Student: The target is an AA1-like domain-containing protein from Penicillium, possibly just one domain of it: MQLTSFIPVLLSTLSLTTAAPQGAPSVYKSNDLEIQGSPGGVAWRFDISAPSSENSPAFSTHCQGTSTNMTLCADKNITAQVRPLSDPHYNIWVQHHWAKWDGKYRQDFWQSGDVNVTKSTHHFQIKPNSFYGVA

The starting nanobody is: EVQLVESGGGLVQTGGSLRLSCTASGSISNMLMMGWYRQVPGTQYELVAGILMFGEKIYEDSVKGRFTISRDNAKNTLYLQMNSLKPEDTGMYYCAGLSPRGGDPSWGQGTQVTVSS

Here is the predicted structure of the unmutated complex.
């Protein structure tokens, strides 16, 4: 199931192209997750990658942080957030942004997903389930 | 849904300046992208300037060096400073924003900018 960006019919005289994904999205994979929780916060790190798909470029990057805020990874197109759930569970959310120019017209796309893990988890996959675009 | 209201458009002579404002009904600090778009009637919307969640700014080539996008998260307001205006900058200018939970972008009603020769 995809969610598409809509502009109200009264505001737009042209049909906007939504950033709908074509075919199955690439799964994001990590094999080196480390999470260290403490009374004062959380420290986390992981490498994460995905191959290209029909409509999304590939990426491979390192993500780390010491907070539960959304955080840029080393690749500035990738954003991650690690949030505590009930002990010992955590939610990992990852978002991939990319853009295309067609002359003076720019399209921006975001694809994201999440997965629940524990402090002892070192391998995870995220199946993207959210898709957004602005044209 | 966040509501966006533009202001600051008007009639100005070539070489003049205008500052557009876009005030949001809620927080803009976590928006994935905010931007100013313009439309010449009968065309698609052009991104004039945009700002991404973590502060990267994007400009259309024809306005680079003349226009400056900025935001004030405390006031939930996006700005476009337009200097050295040219007649080709004439158009309806719309503020748009995409929230962190996704869904459809929010659009303002637009503010008219007219640059006379």
């Amino acid at each position: 199931m995809q969610l598409t960006s809509f502009i109200p019919v009264l505001l737009s005289t042209l049909s906007l192209t939504t950033a709908a994904p074509q075919g199955a999205p690439s799964v994001y994979k990590s094999n080196d997750l480390e999470i260290q929780g403490s009374p004062g916060g959380v420290a986390w790190r992981f490498d994460i990658s995905a191959p290209s798909s029909e409509n999304s470029p590939a990426f491979s990057t390192h993500c780390q942080g010491t907070s539960t805020n959304m955080t840029l990874c080393a690749d500035k197109n990738i954003t991650a957030q690690v949030r505590p759930l009930s002990d010992p569970h955590y939610n990992i959310w990852v978002q991939h942004h990319w853009a295309k120019w067609d002359g003076k017209y720019r399209q921006d796309f975001w694809q994201s997903g999440d997965v629940n893990v524990t402090k002892s988890t070192h391998h995870f996959q995220i199946k993207p389930n959210s898709f957004y675009g602005v044209a | 849904e966040v509501q966006l209201v533009e202001s600051g458009g008007g009639l100005v002579q070539t070489g003049g300046s205008l500052r557009l404002s876009c005030t949001a009904s809620g927080s803009i600090s976590n928006m994935l992208m905010m931007g100013w778009y313009r439309q010449v009637p009968g065309t698609q919307y052009e991104l004039v300037a945009g700002i991404l969640m973590f502060g990267e700014k994007i400009y259309e080539d024809s306005v680079k060096g003349r226009f400056t996008i900025s935001r004030d998260n405390a006031k939930n307001t996006l700005y476009l400073q337009m200097n050295s205006l040219k007649p080709e900058d004439t158009g309806m200018y719309y503020c748009a924003g995409l929230s962190p939970r996704g869904g459809d972008p929010s659009w303002g009603q637009g503010t008219q900018v007219t640059v006379s020769s």

Tutor: Every structure and binding outcome here is a computed prediction, with nothing measured experimentally.

Student: Numbering sequentially along each chain, binder L32 in CDR1 lies against target Q95 and W110, and L98 in CDR3 against target W110 and V134. What does L32Q/L98T do to predicted affinity?

Tutor: It raises it, so this variant becomes the reference, the design to beat. Q32 keeps both neighbours and adds a hydrogen bond to Q95, while T98 rests on target Y132 instead. Binder R101 trades its backbone hydrogen bond with Y132 for a hydrogen bond to target Q81 and packing on W93. An amide plausibly suits the polar Q95 better than leucine does, but the two changes share the credit.

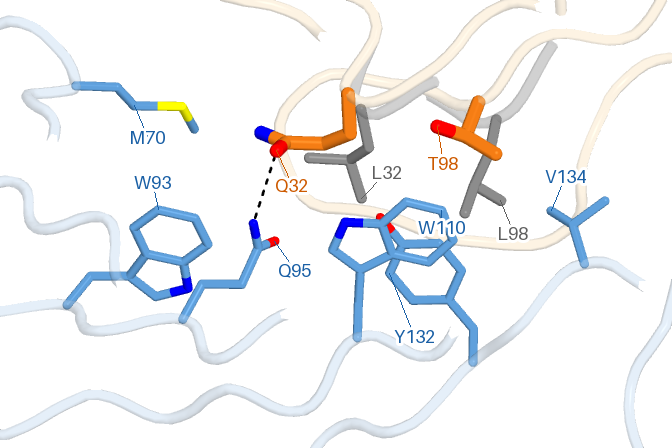
L32Q/L98T near target Q95, W110, Y132 and V134, with old side chains gray, new ones orange and target residues blue. In every panel, a dashed line is a polar contact in that particular model; only those that persist from model to model count as bonds in the text.

Student: Binder L52 in CDR2 touches target H97. R101 in CDR3 contacts target M70, W93 and Q81, close to the like charge of R83. In what direction, if any, would L52F/R101V move binding?

Tutor: Downward, in the prediction, so the reference stays. F52 still meets H97, V101 has no lasting contact, and binder W107 picks up target V134. The rigid ring may suit position 52 less well than leucine, but the contacts don't reveal which change is responsible.

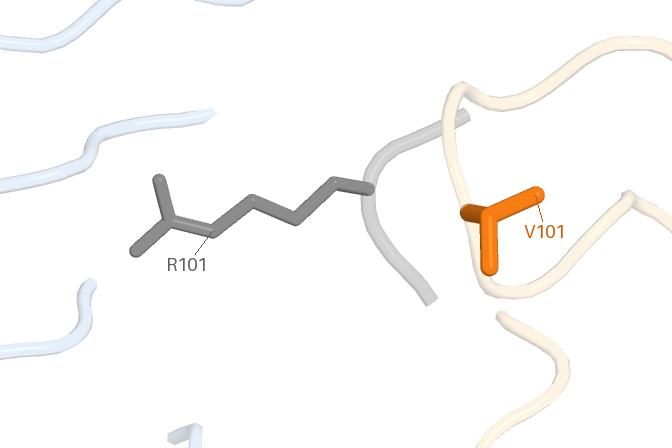
R101V, with the old binder overlaid on the new pose and no target residue close enough to draw.

Student: Is R101K/D104H an upgrade over the reference? It again replaces the arginine by target M70, W93 and Q81, along with a CDR3 aspartate that only grazes target L16.

Tutor: No, it's predicted to be a sideways move, and neither change is kept. The pose shifts, K101 finds no stable partner, and H104 just brushes target T17. The arginine's contacts seem dispensable, perhaps because repulsion from target R83 offsets their value.

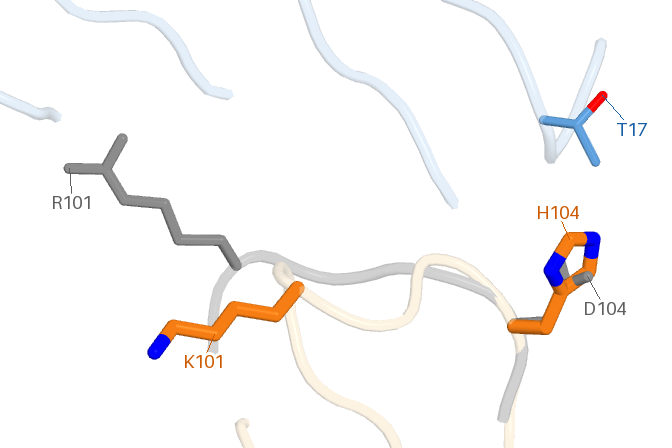
R101K/D104H near target T17, with the old binder overlaid on the new pose.

Student: Binder Y59 in CDR2 only skims target W101, as G102 in CDR3 does target Y132. What happens to affinity with Y59F/G102Q?

Tutor: Predicted affinity holds steady, and so does the reference. F59 still skims W101, Q102 makes no persistent contact, and binder P100 settles against target M70. Both changed positions look peripheral, which would explain why removing a hydroxyl and adding an amide matter little.

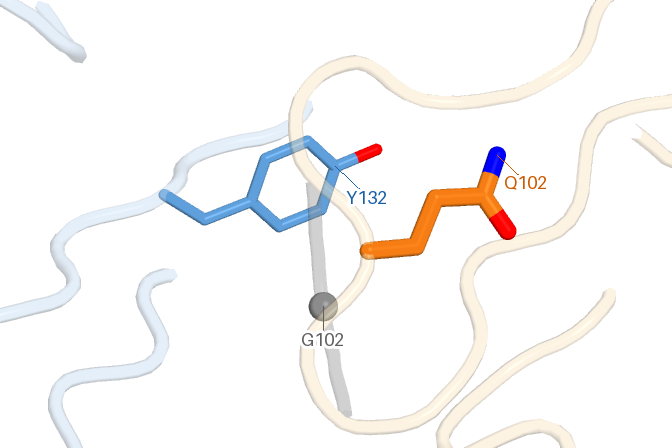
G102Q beside target Y132.

Student: Binder F54 in CDR2 nestles against target M70, T71, L72 and T79, while G103 in CDR3 hardly reaches target Y132. What does F54Y/G103S do to affinity?

Tutor: It reduces predicted affinity sharply, and the variant is dropped. Y54 retains only L72, and S103 has no regular contact. I suspect the added hydroxyl is hard to accommodate in that largely nonpolar patch and displaces the ring, though the serine may contribute.

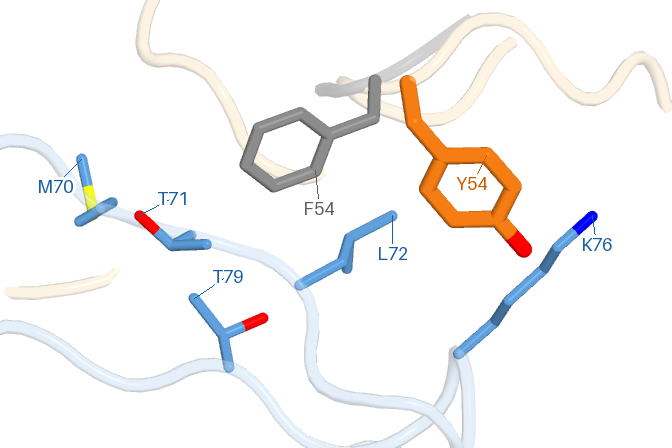
F54Y among target M70, T71, L72, K76 and T79.

Student: Which way would M33H/F54Y move binding? M33 in CDR1 lies against target D108 and W110, and F54 is that same ring on the M70 patch.

Tutor: Far downward, by the prediction. No reliable pose emerges, so there are no new contacts to read. The tyrosine is again suspect, and histidine may also be a poor substitute for a flexible, nonpolar methionine against W110.

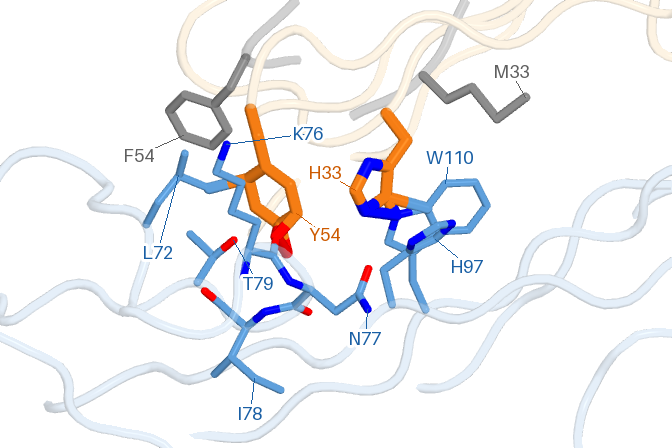
M33H/F54Y with target L72, K76, T79, H97 and W110.

Student: Binder Q32 hydrogen-bonds to target Q95 and leans on W110, next to M33 on D108 and W110. Is Q32I/M33F an upgrade?

Tutor: No, it's a large predicted downgrade, and the binder can't be placed with confidence. Isoleucine cannot make the side-chain hydrogen bond, and phenylalanine is bulkier and stiffer than methionine. Either could upset the fit around W110.

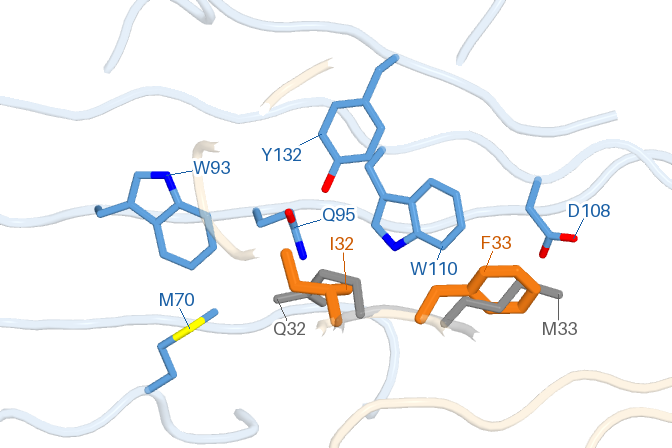
Q32I/M33F near target Q95, D108 and W110.

Student: E56 in CDR2 forms a salt bridge with target K76, and G102 sits at the fringe of target Y132. What happens to affinity when E56F/G102V is introduced?

Tutor: Predicted affinity falls steeply, with no trustworthy pose. Phenylalanine cannot pair with the lysine's charge, which is one likely cost. Position 102 tolerated glutamine, but valine branches close to the backbone and might strain the loop.

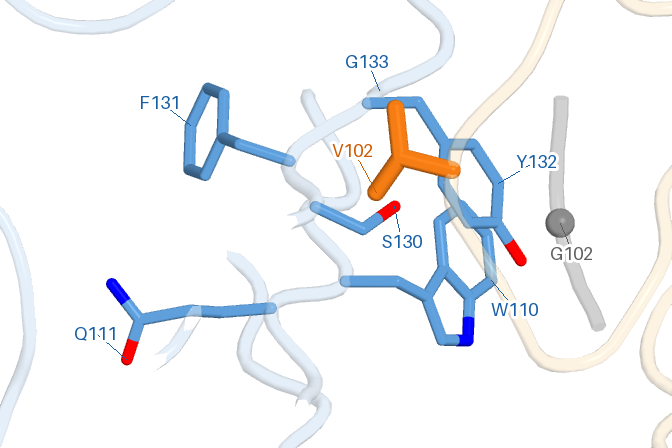
G102V near target W110, F131, Y132 and G133, with the variant overlaid on the earlier design's pose.

Student: What does L52A/G103A do to affinity, given that binder L52 rests on target H97 and G103 scarcely meets target Y132?

Tutor: It greatly reduces it in the model, and the docking is uncertain. Alanine at 52 is probably too short to cover H97 as leucine does, although the change at 103 can't be excluded. The reference still carries only L32Q/L98T.

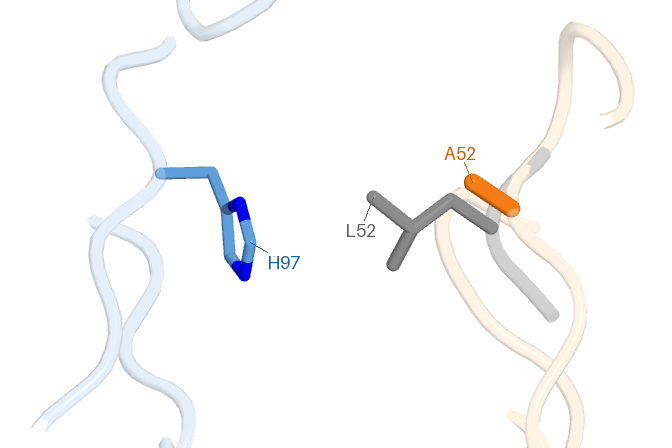
L52A beside target H97.

Student: In CDR3, R101 contacts target M70, W93 and Q81 near R83, and P105 touches target V134. In what direction would R101S/P105R move binding?

Tutor: Upward, as predicted, making this the new reference. The pose shifts, and S101 has no consistent contact. R105 keeps V134 and hydrogen-bonds to the backbone of target A135, something proline cannot do. Binder Q32 gains a hydrogen bond to target W110, and framework E60 reaches target W101, while framework Y37 leaves V134. The new bonds and the removal of a positive charge near R83 may both help, but neither change is tested alone.

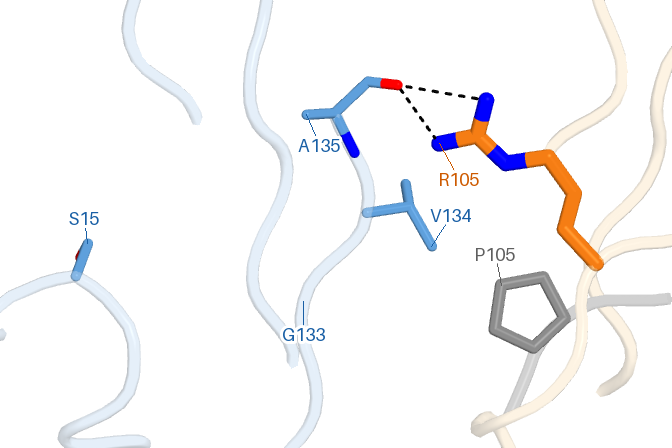
P105R near target S15, G133, V134 and A135.

Student: Is Q32I/L52T an upgrade over this reference? Binder Q32 now hydrogen-bonds to target Q95 and W110, and L52 still sits on target H97.

Tutor: No, the prediction is a severe downgrade. In a shifted pose, I32 touches W110 without either hydrogen bond, and T52 loses hold of H97. Binder T98 gains target W110 and P100 gains M70, while I58 leaves target W101. The swapped chemistry probably suits neither site, since it removes polar partners at one and nonpolar reach at the other.

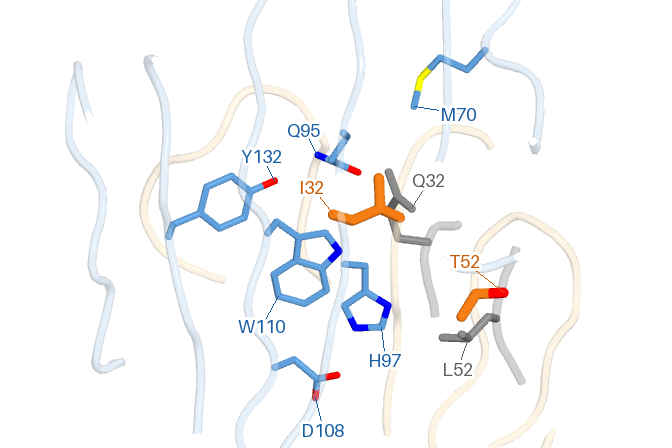
Q32I/L52T near target Q95, H97, D108 and W110.

Student: The CDR3 glycines G102 and G103 each make only glancing contact with target Y132. What happens to affinity with G102A/G103R?

Tutor: It is expected to hold steady, so the reference is unchanged. Both new residues still only graze Y132. Since even arginine is tolerated at 103, the earlier losses with serine and alanine there more likely come from their partners, F54Y and L52A.

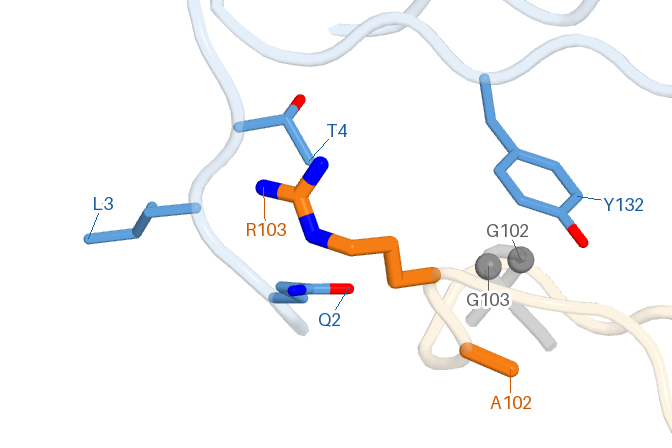
G102A/G103R near target Q2, L3, T4 and Y132.

Student: Binder Q32 bonds to target Q95 and W110, and I58 in CDR2 lies against target W101 and R106. What does Q32Y/I58Y do to affinity?

Tutor: It cuts predicted affinity heavily and leaves no dependable pose. Tyrosine may be unable to reproduce the amide's hydrogen-bond geometry at 32, or may be too large at 58. The two possibilities can't be separated here.

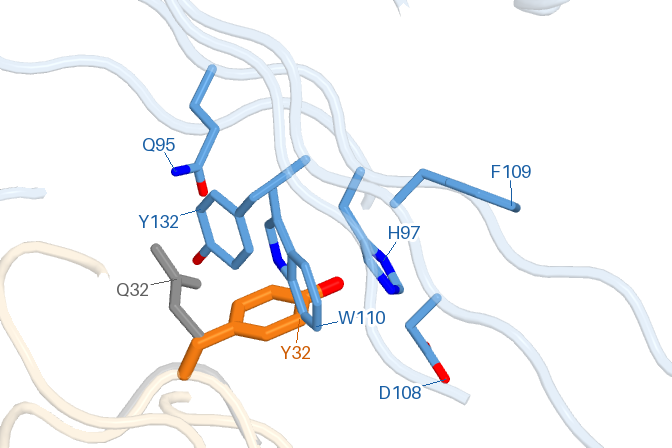
Q32Y near target Q95, H97, D108 and W110, with the variant overlaid on the earlier design's pose.

Student: With binder F54 on target M70, T71, L72 and T79, and I58 on target W101 and R106, which way would F54Y/I58P move binding?

Tutor: A long way down, according to the model. The pose shifts, Y54 again holds only L72, and P58 keeps only R106. Binder Q32 also loses its hydrogen bond to target W110. Proline may distort the backbone, but F54Y accompanies a large loss with each of its partners, which points to the hydroxyl.

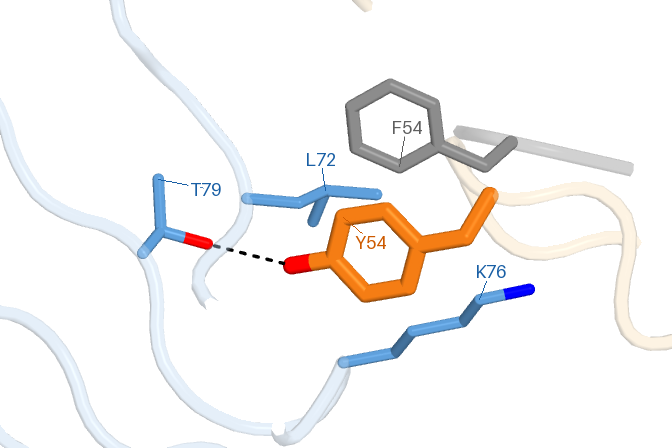
F54Y near target L72, K76 and T79, with the old binder overlaid on the new pose.

Student: In CDR3, T98 touches target Y132 and V134, while P100 only brushes Y132. Is T98L/P100M an upgrade?

Tutor: Yes, it's a predicted upgrade and becomes the reference. L98 keeps Y132 and V134 and adds target W110, while M100 reaches target M70 and W93. Longer nonpolar side chains probably cover this aromatic surface more fully, though their shares are unknown. Leucine's return at 98 also hints that L32Q drove the first gain.

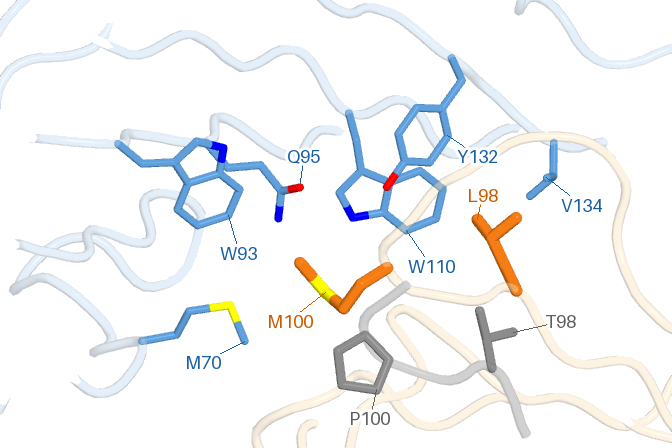
T98L/P100M among target M70, W93, W110, Y132 and V134.

Student: Which design comes out best overall?

Tutor: That one, which carries L32Q/P100M/R101S/P105R relative to the start. It is predicted to bind far better, with a confidently modelled interface. Its sequence is: EVQLVESGGGLVQTGGSLRLSCTASGSISNMQMMGWYRQVPGTQYELVAGILMFGEKIYEDSVKGRFTISRDNAKNTLYLQMNSLKPEDTGMYYCAGLSMSGGDRSWGQGTQVTVSS

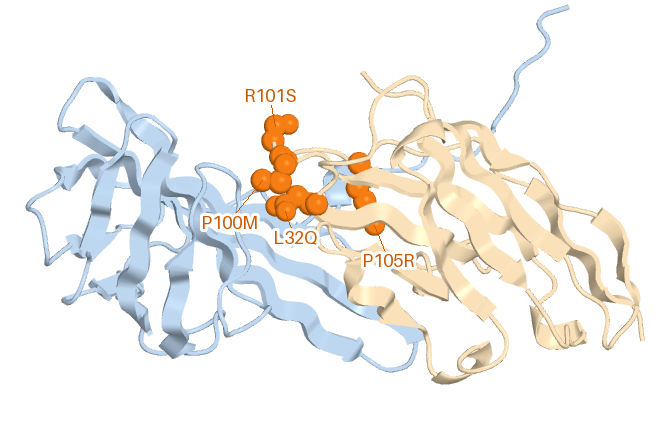
The whole final complex, with the target pale blue, the binder pale orange and side chains that differ from the start as orange spheres.

Student: So what does this target want from a binder?

Tutor: The predictions favor nonpolar packing supported by well-placed polar groups, with the caveat that every change comes paired with another. In CDR1, they favor glutamine at 32, which hydrogen-bonds to target Q95 and Y132 in the final pose, and flexible methionine at 33 against W110. In CDR2, they favor leucine at 52 on target H97, phenylalanine at 54 on the M70 patch, an acid at 56 for K76, and isoleucine at 58 on R106.

In CDR3, they favor leucine at 98 and methionine at 100 across the target's aromatic surface, and arginine at 105 reaching the A135 backbone. Serine suffices at 101, and positions 102 to 104 look peripheral. Framework Q44, E46, L47 and E60 meet the target between W101 and R106, with E46 forming a salt bridge to K104, though none of them is varied.

The predictions argue most consistently against tyrosine at 54. They also discourage giving up the amide at 32, putting rings at 33, replacing the leucine at 52 and, more tentatively, losing the charge at 56 or the isoleucine at 58.